Biochemist: The binder covers a mostly helical surface, with adjoining loops, on an MmcQ/YjbR family DNA-binding protein from Acidobacteriaceae.

The target sequence is: MDAERARAFLLKMPHVVETLQWGNNLVFWVGDKAIGGKMFVLIDLDRGDKAIVSYAAGPERYGELLELDGLIPAPYMARIFWVAAGHWGAHKDSDWERELTAAYELTMRKLPPKVVRVLALPAAERKRVVAAARKAAKAKR

The starting nanobody, numbered sequentially, is: QVQLVETGGGLVQPGGSLRLSCTASGFTFSLYLMTWYRQAPGKQRELVAVIYGDGSRTNYTDSVRGRFTISRDNTKNMVYLQMNSLKPEDTAVYYCNVDSRDSWGQGTQVTVSS

Predicted complex (target, then binder):
């Protein structure tokens, strides 16, 4: 696994939005940020010393995952049960796909009902709602 | 190629029940929100129910809450809508949908007579 392959895998999942934030960090959301979507994966393209990829593990699996070699509490996100890996060798490719999918599913379950109702709209209407939300957010900045 | 096929509609008396089924193919079913919509003559298509990919949570429009139940079987790629206590206002063509696609199938007609 590497950053390019992980990115390609993540973007195939429904309603995944990618942003570039905090310098050179790829942040992946379930649902657009402007409608209240939630982050579930962060990839540090500058290859940080301790965490190159962080993901939502959840309270049930957080402790077990931290027992594995190469996994640590995610910087700044440990209190919300995120883990991080310092290298892609912390999991083999099939395990990475399983872990990133679990992070997606966990995060989908946490979405507020109002966000889910936007995601369930027909595509043309959803696009209009998201565009309006993005304009409103930009106007407040 | 995503395909969605709705079945189970029919003519039923007020107070009756129907169970709609939706067979899905062409995608990783368990990742996707699945929805039921309905469209009555001369009205816009409206959301009826949503079920999360793992089936853990559901949501309903107010007019059907407590009467309709959405469920899914991820091993069979099926979504269901159990409709109880049917009313004439429930008369519509019912559609299932995935990922809120712009393309819709034929739907299944539910008619609740007088």
């Amino acid at each position: 696994m590497d950053a390019e392959r992980a990115r390609a895998f993540l973007l195939k999942m429904p309603h995944v939005v990618e942003t570039l934030q905090w310098g050179n960090n790829l942040v992946f959301w379930v649902g657009d940020k402007a409608i209240g979507g939630k982050m579930f994966v962060l990839i540090d393209l500058d290859r940080g010393d301790k965490a190159i990829v962080s993901y939502a593990a959840g309270p049930e699996r957080y402790g077990e995952l931290l027992e594995l070699d190469g996994l640590i509490p995610a910087p700044y996100m440990a209190r919300i049960f995120w883990v991080a890996a310092g290298h892609w060798g912390a999991h083999k490719d099939s395990d990475w796909e399983r872990e990133l999918t679990a992070a997606y599913e966990l995060t989908m379950r946490k979405l507020p009902p109002k966000v889910v109702r936007v995601l369930a709209l027909p595509a043309a209407e959803r696009k209009r709602v998201v565009a309006a939300a993005r304009k409103a957010a930009k106007a407040k900045r | 190629q995503v395909q969605l096929v709705e079945t189970g509609g029919g003519l039923v008396q007020p107070g009756g029940s129907l169970r709609l089924s939706c067979t899905a193919s062409g995608f990783t079913f368990s990742l996707y929100l699945m929805t039921w919509y309905r469209q009555a003559p001369g009205k816009q298509r409206e959301l009826v129910a949503v079920i999360y990919g793992d089936g853990s949570r559901t949501n309903y429009t107010d007019s059907v809450r407590g009467r309709f139940t959405i469920s899914r079987d991820n091993t069979k790629n099926m979504v269901y809508l159990q409709m109880n206590s049917l009313k004439p206002e429930d008369t519509a063509v019912y559609y299932c949908n995935v990922d809120s696609r712009d393309s819709w199938g034929q739907g299944t007609q539910v008619t609740v007579s007088s």

Structural biologist: All structures and binding changes here are computed by a model, not measured.

Biochemist: The first step pairs L33D in CDR1 with D102F in CDR3. Leu33 packs against target Met108 and Val116, while Asp102 hydrogen-bonds to the target backbone at Ala123 and Ala124. Is affinity left intact?

Structural biologist: No, predicted affinity drops, with no reliable pose. Burying a charge against nonpolar residues may be costly.

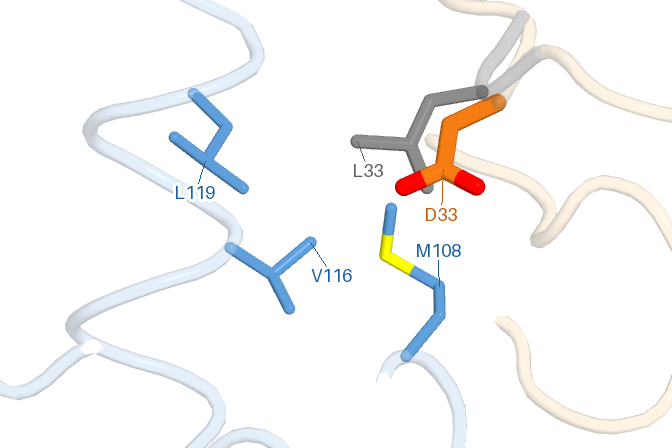
L33D overlaid on the earlier pose, old side chain gray and new orange, with target Met108, Val116 and Leu119 in blue. In every panel, a dashed line is a polar contact in that particular model; the description keeps to bonds found in a majority of the models.

Biochemist: Next is S100G in CDR3, where Ser100 hydrogen-bonds to the target backbone from Leu119 to Leu121. Claim: the variant and the running best bind about equally. True or false?

Structural biologist: False; it is predicted to bind worse and lacks a dependable pose. In this design, the serine's hydroxyl probably helps anchor the loop.

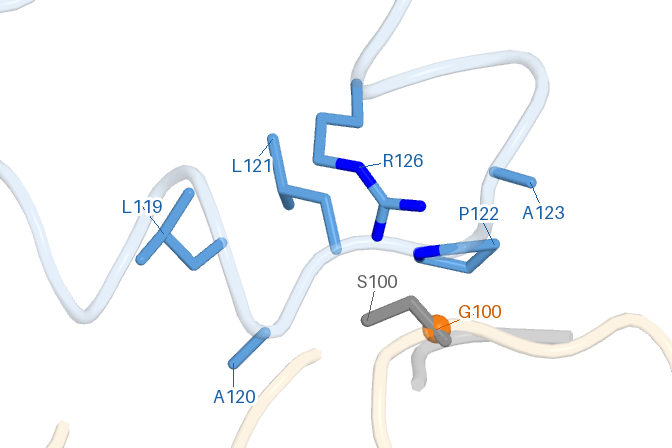
S100G beside target Leu119 to Ala123.

Biochemist: Does Y52R with S100G improve or spoil binding? Tyr52, in CDR2, rests on target Met108, Arg109 and Val116.

Structural biologist: It spoils predicted binding, leaving the placement uncertain. Arginine might repel Arg109, but S100G already loses ground alone.

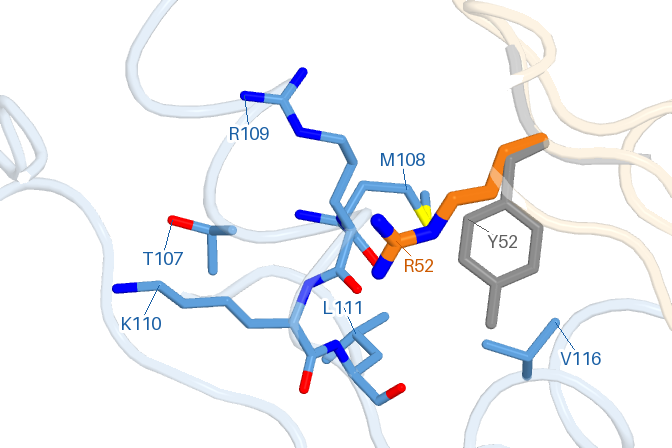
Y52R superimposed on the earlier pose, near target Met108, Arg109 and Val116.

Biochemist: Asp99 hydrogen-bonds to target His15, and Ser100 to the target backbone. Would D99N with S100T hurt?

Structural biologist: Yes, it's predicted to hurt. Both replacements can still hydrogen-bond, and without a trustworthy pose the cause is unclear.

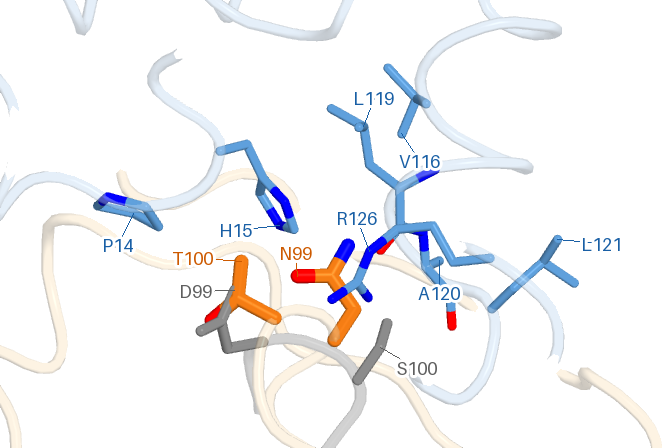
D99N and S100T overlaid on the earlier pose, near target His15 and Leu119 to Leu121.

Biochemist: Arg57, in CDR2, hydrogen-bonds to the backbone of target Arg109. Does affinity survive R57I with S100G?

Structural biologist: No, computed affinity falls and no clear pose emerges. Isoleucine's side chain cannot make that bond, though S100G could explain the loss itself.

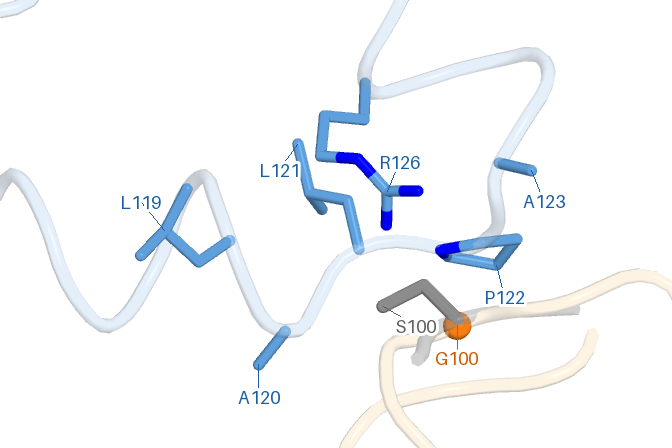
S100G near target Leu119, Ala120 and Leu121.

Biochemist: Ser56 grazes target Arg109, and Asp102 contacts target Ala123 and Ala124. True or false: S56D with D102W binds about as well as the running best?

Structural biologist: False; modelled binding is worse, with an unresolved pose. Like phenylalanine earlier, tryptophan may be a poor substitute for Asp102's backbone bonds, but neither mutation is isolated.

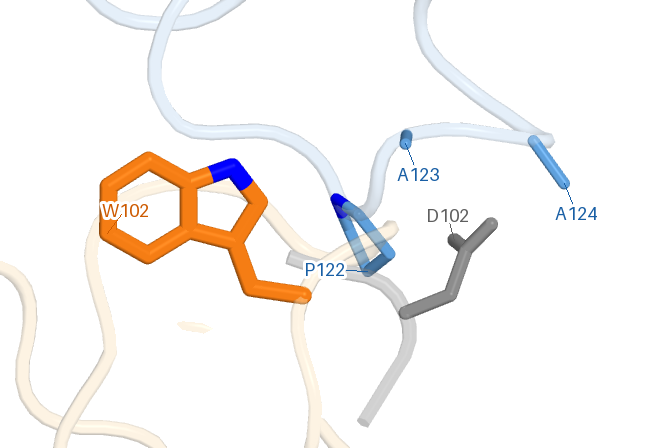
D102W placed on the earlier pose, beside target Pro122, Ala123 and Ala124.

Biochemist: Y52N with S100G removes the ring lying on target Val116 and the hydroxyl at the target backbone. Improved or spoiled?

Structural biologist: Spoiled, the model predicts, with no firm placement. Asparagine offers less packing surface, although S100G again obscures its effect.

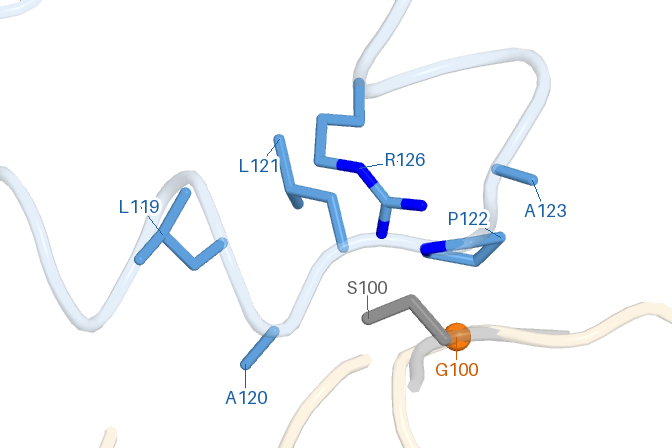
S100G with target Leu119 to Ala123 and Arg126.

Biochemist: Would L33P with S100T hurt? They alter the contacts with target Met108 and Val116, and with Leu119 to Ala123.

Structural biologist: Yes, binding is expected to weaken, and the pose is unreliable. Proline might distort the binder's backbone. The starting design remains the running best.

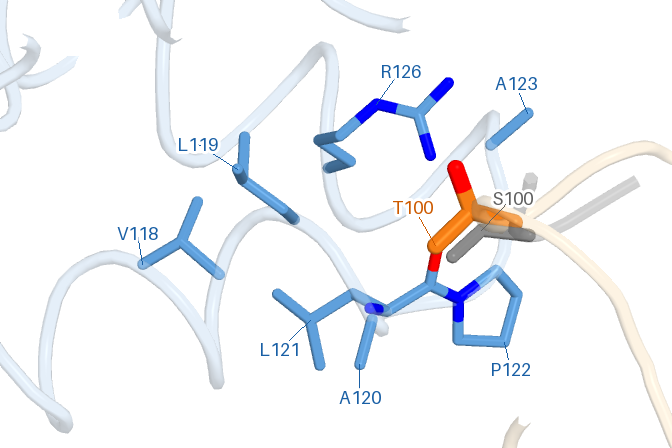
S100T laid over the earlier pose, near target Leu119 to Ala123.

Biochemist: Ser30, in CDR1, has no steady contact, while Asp99 bonds to target His15. Do S30R and D99S leave affinity intact?

Structural biologist: Predicted affinity actually rises greatly, and both carry forward. Arg30 forms a salt bridge with target Glu105. Ser99 bonds to the backbone of target Leu119, packs on Ala120, and reaches Arg126 through its own backbone. Binder Leu31 and Leu33 gain packing, while Tyr52 loses some. The charge pair and a smaller polar residue at 99 may both contribute.

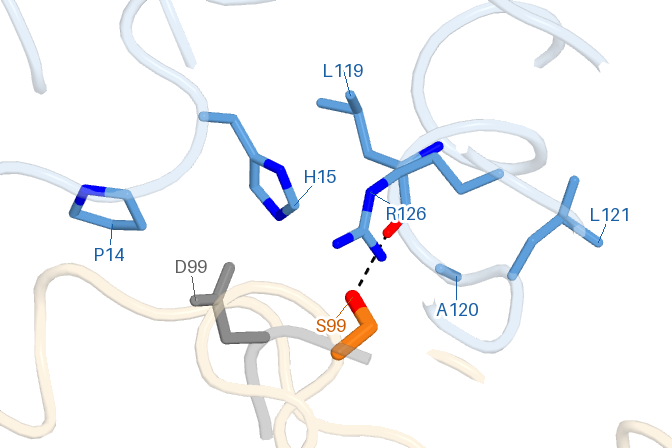
D99S among target His15, Leu119, Ala120 and Arg126.

Biochemist: Tyr52 now packs on target Val116, and Asp54 forms a salt bridge with target Arg109. Claim: Y52L with D54W binds about like the running best.

Structural biologist: False; predicted binding is far worse, with no credible pose. Losing the ring, the charge pair or both could account for it.

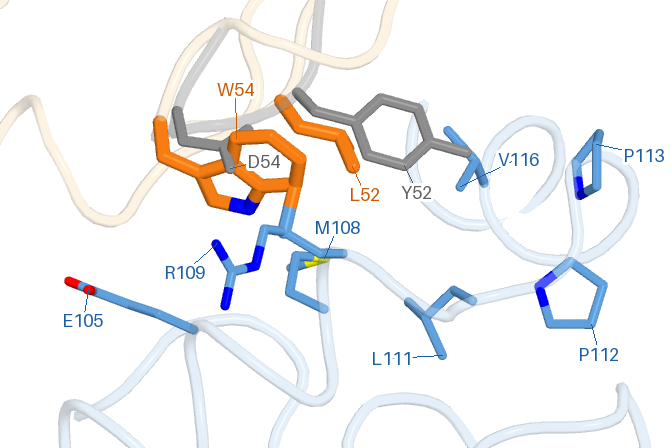
Y52L and D54W near target Arg109 and Val116.

Biochemist: Asn59, in CDR2, lies against target Arg117, and Ser100 now against target Pro14 and His15. Does N59D with S100G improve or spoil things?

Structural biologist: It improves predicted binding and becomes the running best. Asp59 makes a salt bridge with Arg117, while Gly100 only brushes target His15 and Arg126. Binder Val50 gains packing on target Val116, though Ser99 and Trp104 lose contacts. The bridge plausibly helps, and glycine may be tolerable now because Ser100 had already given up its backbone bonds.

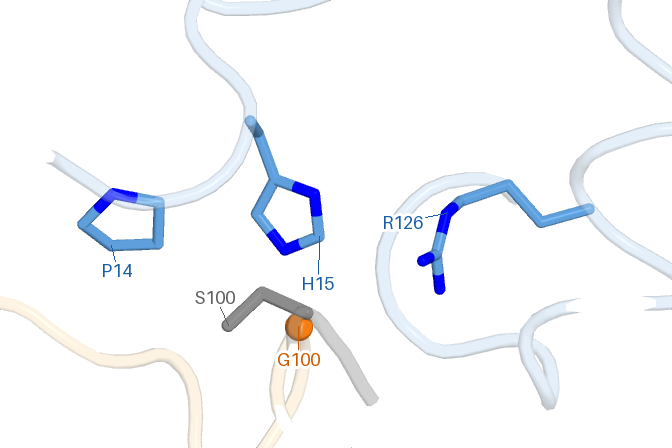
S100G beside target Pro14, His15 and Arg126.

Biochemist: Tyr32 touches target Pro14. Tyr52 now packs on target Arg109, Leu111 and Val116 and bonds to Leu111's backbone. Would Y32F with Y52K hurt?

Structural biologist: Yes, it's predicted to hurt badly, and no convincing pose remains. Phenylalanine keeps a ring, so I suspect the lysine, a positive charge near Arg109.

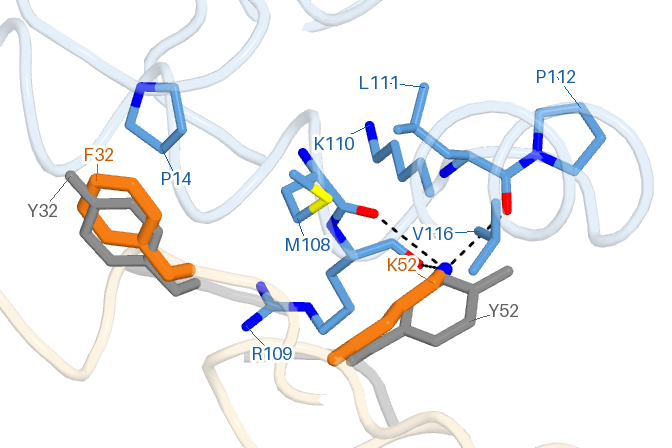
Y32F and Y52K near target Pro14, Arg109, Leu111 and Val116.

Biochemist: Val50, in CDR2, sits against target Val116. Does V50W preserve affinity?

Structural biologist: No, computed affinity drops sharply. Trp50 touches Val116 and Ala120, but binder Leu33 trades Val116 and Leu119 for Ala120, and binder Tyr60 loses its backbone bond to target Arg117. The large ring probably crowds its neighbours out of position.

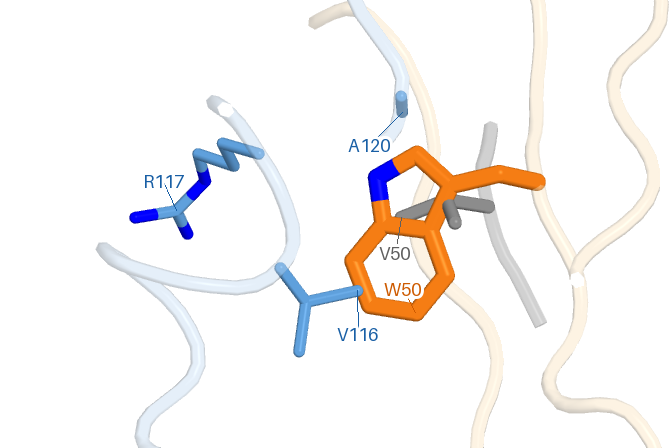
V50W against target Val116, Arg117 and Ala120.

Biochemist: Arg30 pairs with target Glu105, and Tyr52 lies on target Arg109, Leu111 and Val116. True or false: R30Q with Y52E roughly matches the running best?

Structural biologist: False; it is predicted to bind far worse. Gln30 hardly reaches Glu105, and Glu52 only skims target Met108, Arg109 and Val116, forming no salt bridge. Losing both a charge pair and aromatic packing likely explains it.

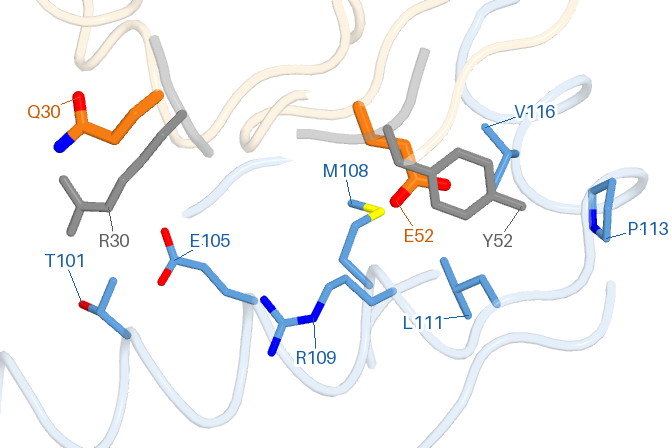
R30Q and Y52E near target Glu105, Met108, Arg109 and Val116.

Biochemist: Y52E with D102K removes that same ring and changes the residue packed on target Ala123. Better or worse?

Structural biologist: Far worse in the prediction, with no settled pose. The missing tyrosine is again a suspect, though lysine may contribute.

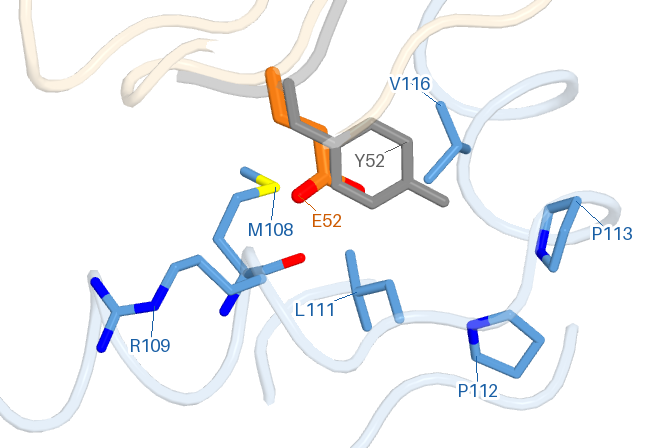
Y52E near target Arg109, Leu111 and Val116.

Biochemist: Leu33 packs on target Met108, Val116 and Leu119. Would L33I hurt?

Structural biologist: No, it's predicted to help, and it is kept. Ile33 touches the same residues, while binder Val50 leaves Val116. The contacts don't explain the gain; perhaps the branched shape fits better.

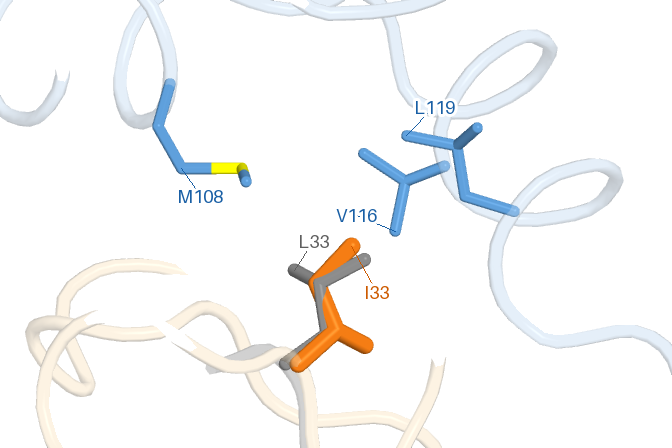
L33I against target Met108, Val116 and Leu119.

Biochemist: Which design is best overall?

Structural biologist: The one carrying S30R, L33I, N59D, D99S and S100G. It has a confidently modelled interface and far better predicted binding than the start.

Its sequence is: QVQLVETGGGLVQPGGSLRLSCTASGFTFRLYIMTWYRQAPGKQRELVAVIYGDGSRTDYTDSVRGRFTISRDNTKNMVYLQMNSLKPEDTAVYYCNVSGRDSWGQGTQVTVSS

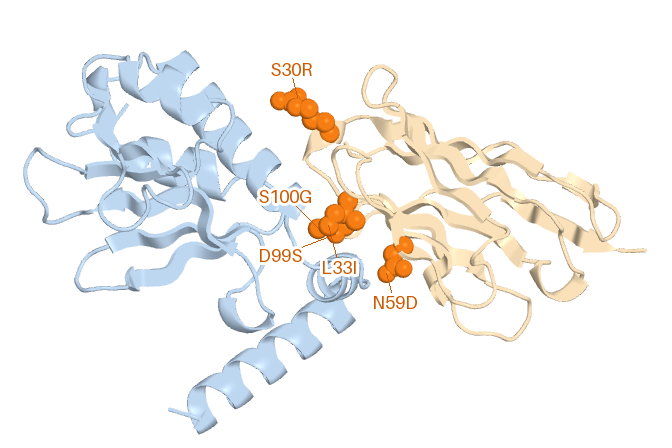
The final complex, target pale blue and binder pale orange, with side chains that differ from the start as orange spheres.

Biochemist: So what does this target want from a binder?

Structural biologist: The predictions favor a snug nonpolar centre edged with complementary charges. Binder Ile33 covers target Met108, Val116 and Leu119, with a compact Val50 nearby. Tyr52 supplies a ring against Val116 and a hydrogen bond to Leu111's backbone. Around them, binder Arg30, Asp54 and Asp59 pair with target Glu105, Arg109 and Arg117 respectively. Binder Tyr37, Arg57 and a small polar Ser99 bond to exposed target backbone.

They disfavor bulk at binder position 50. Variants that put aspartate or proline at 33, or replace Tyr52 or Asp102, also fare worse, though always alongside another mutation. Glycine at 100 hurts while the serine there bonds to the target backbone, so judge each mutation against the current pose.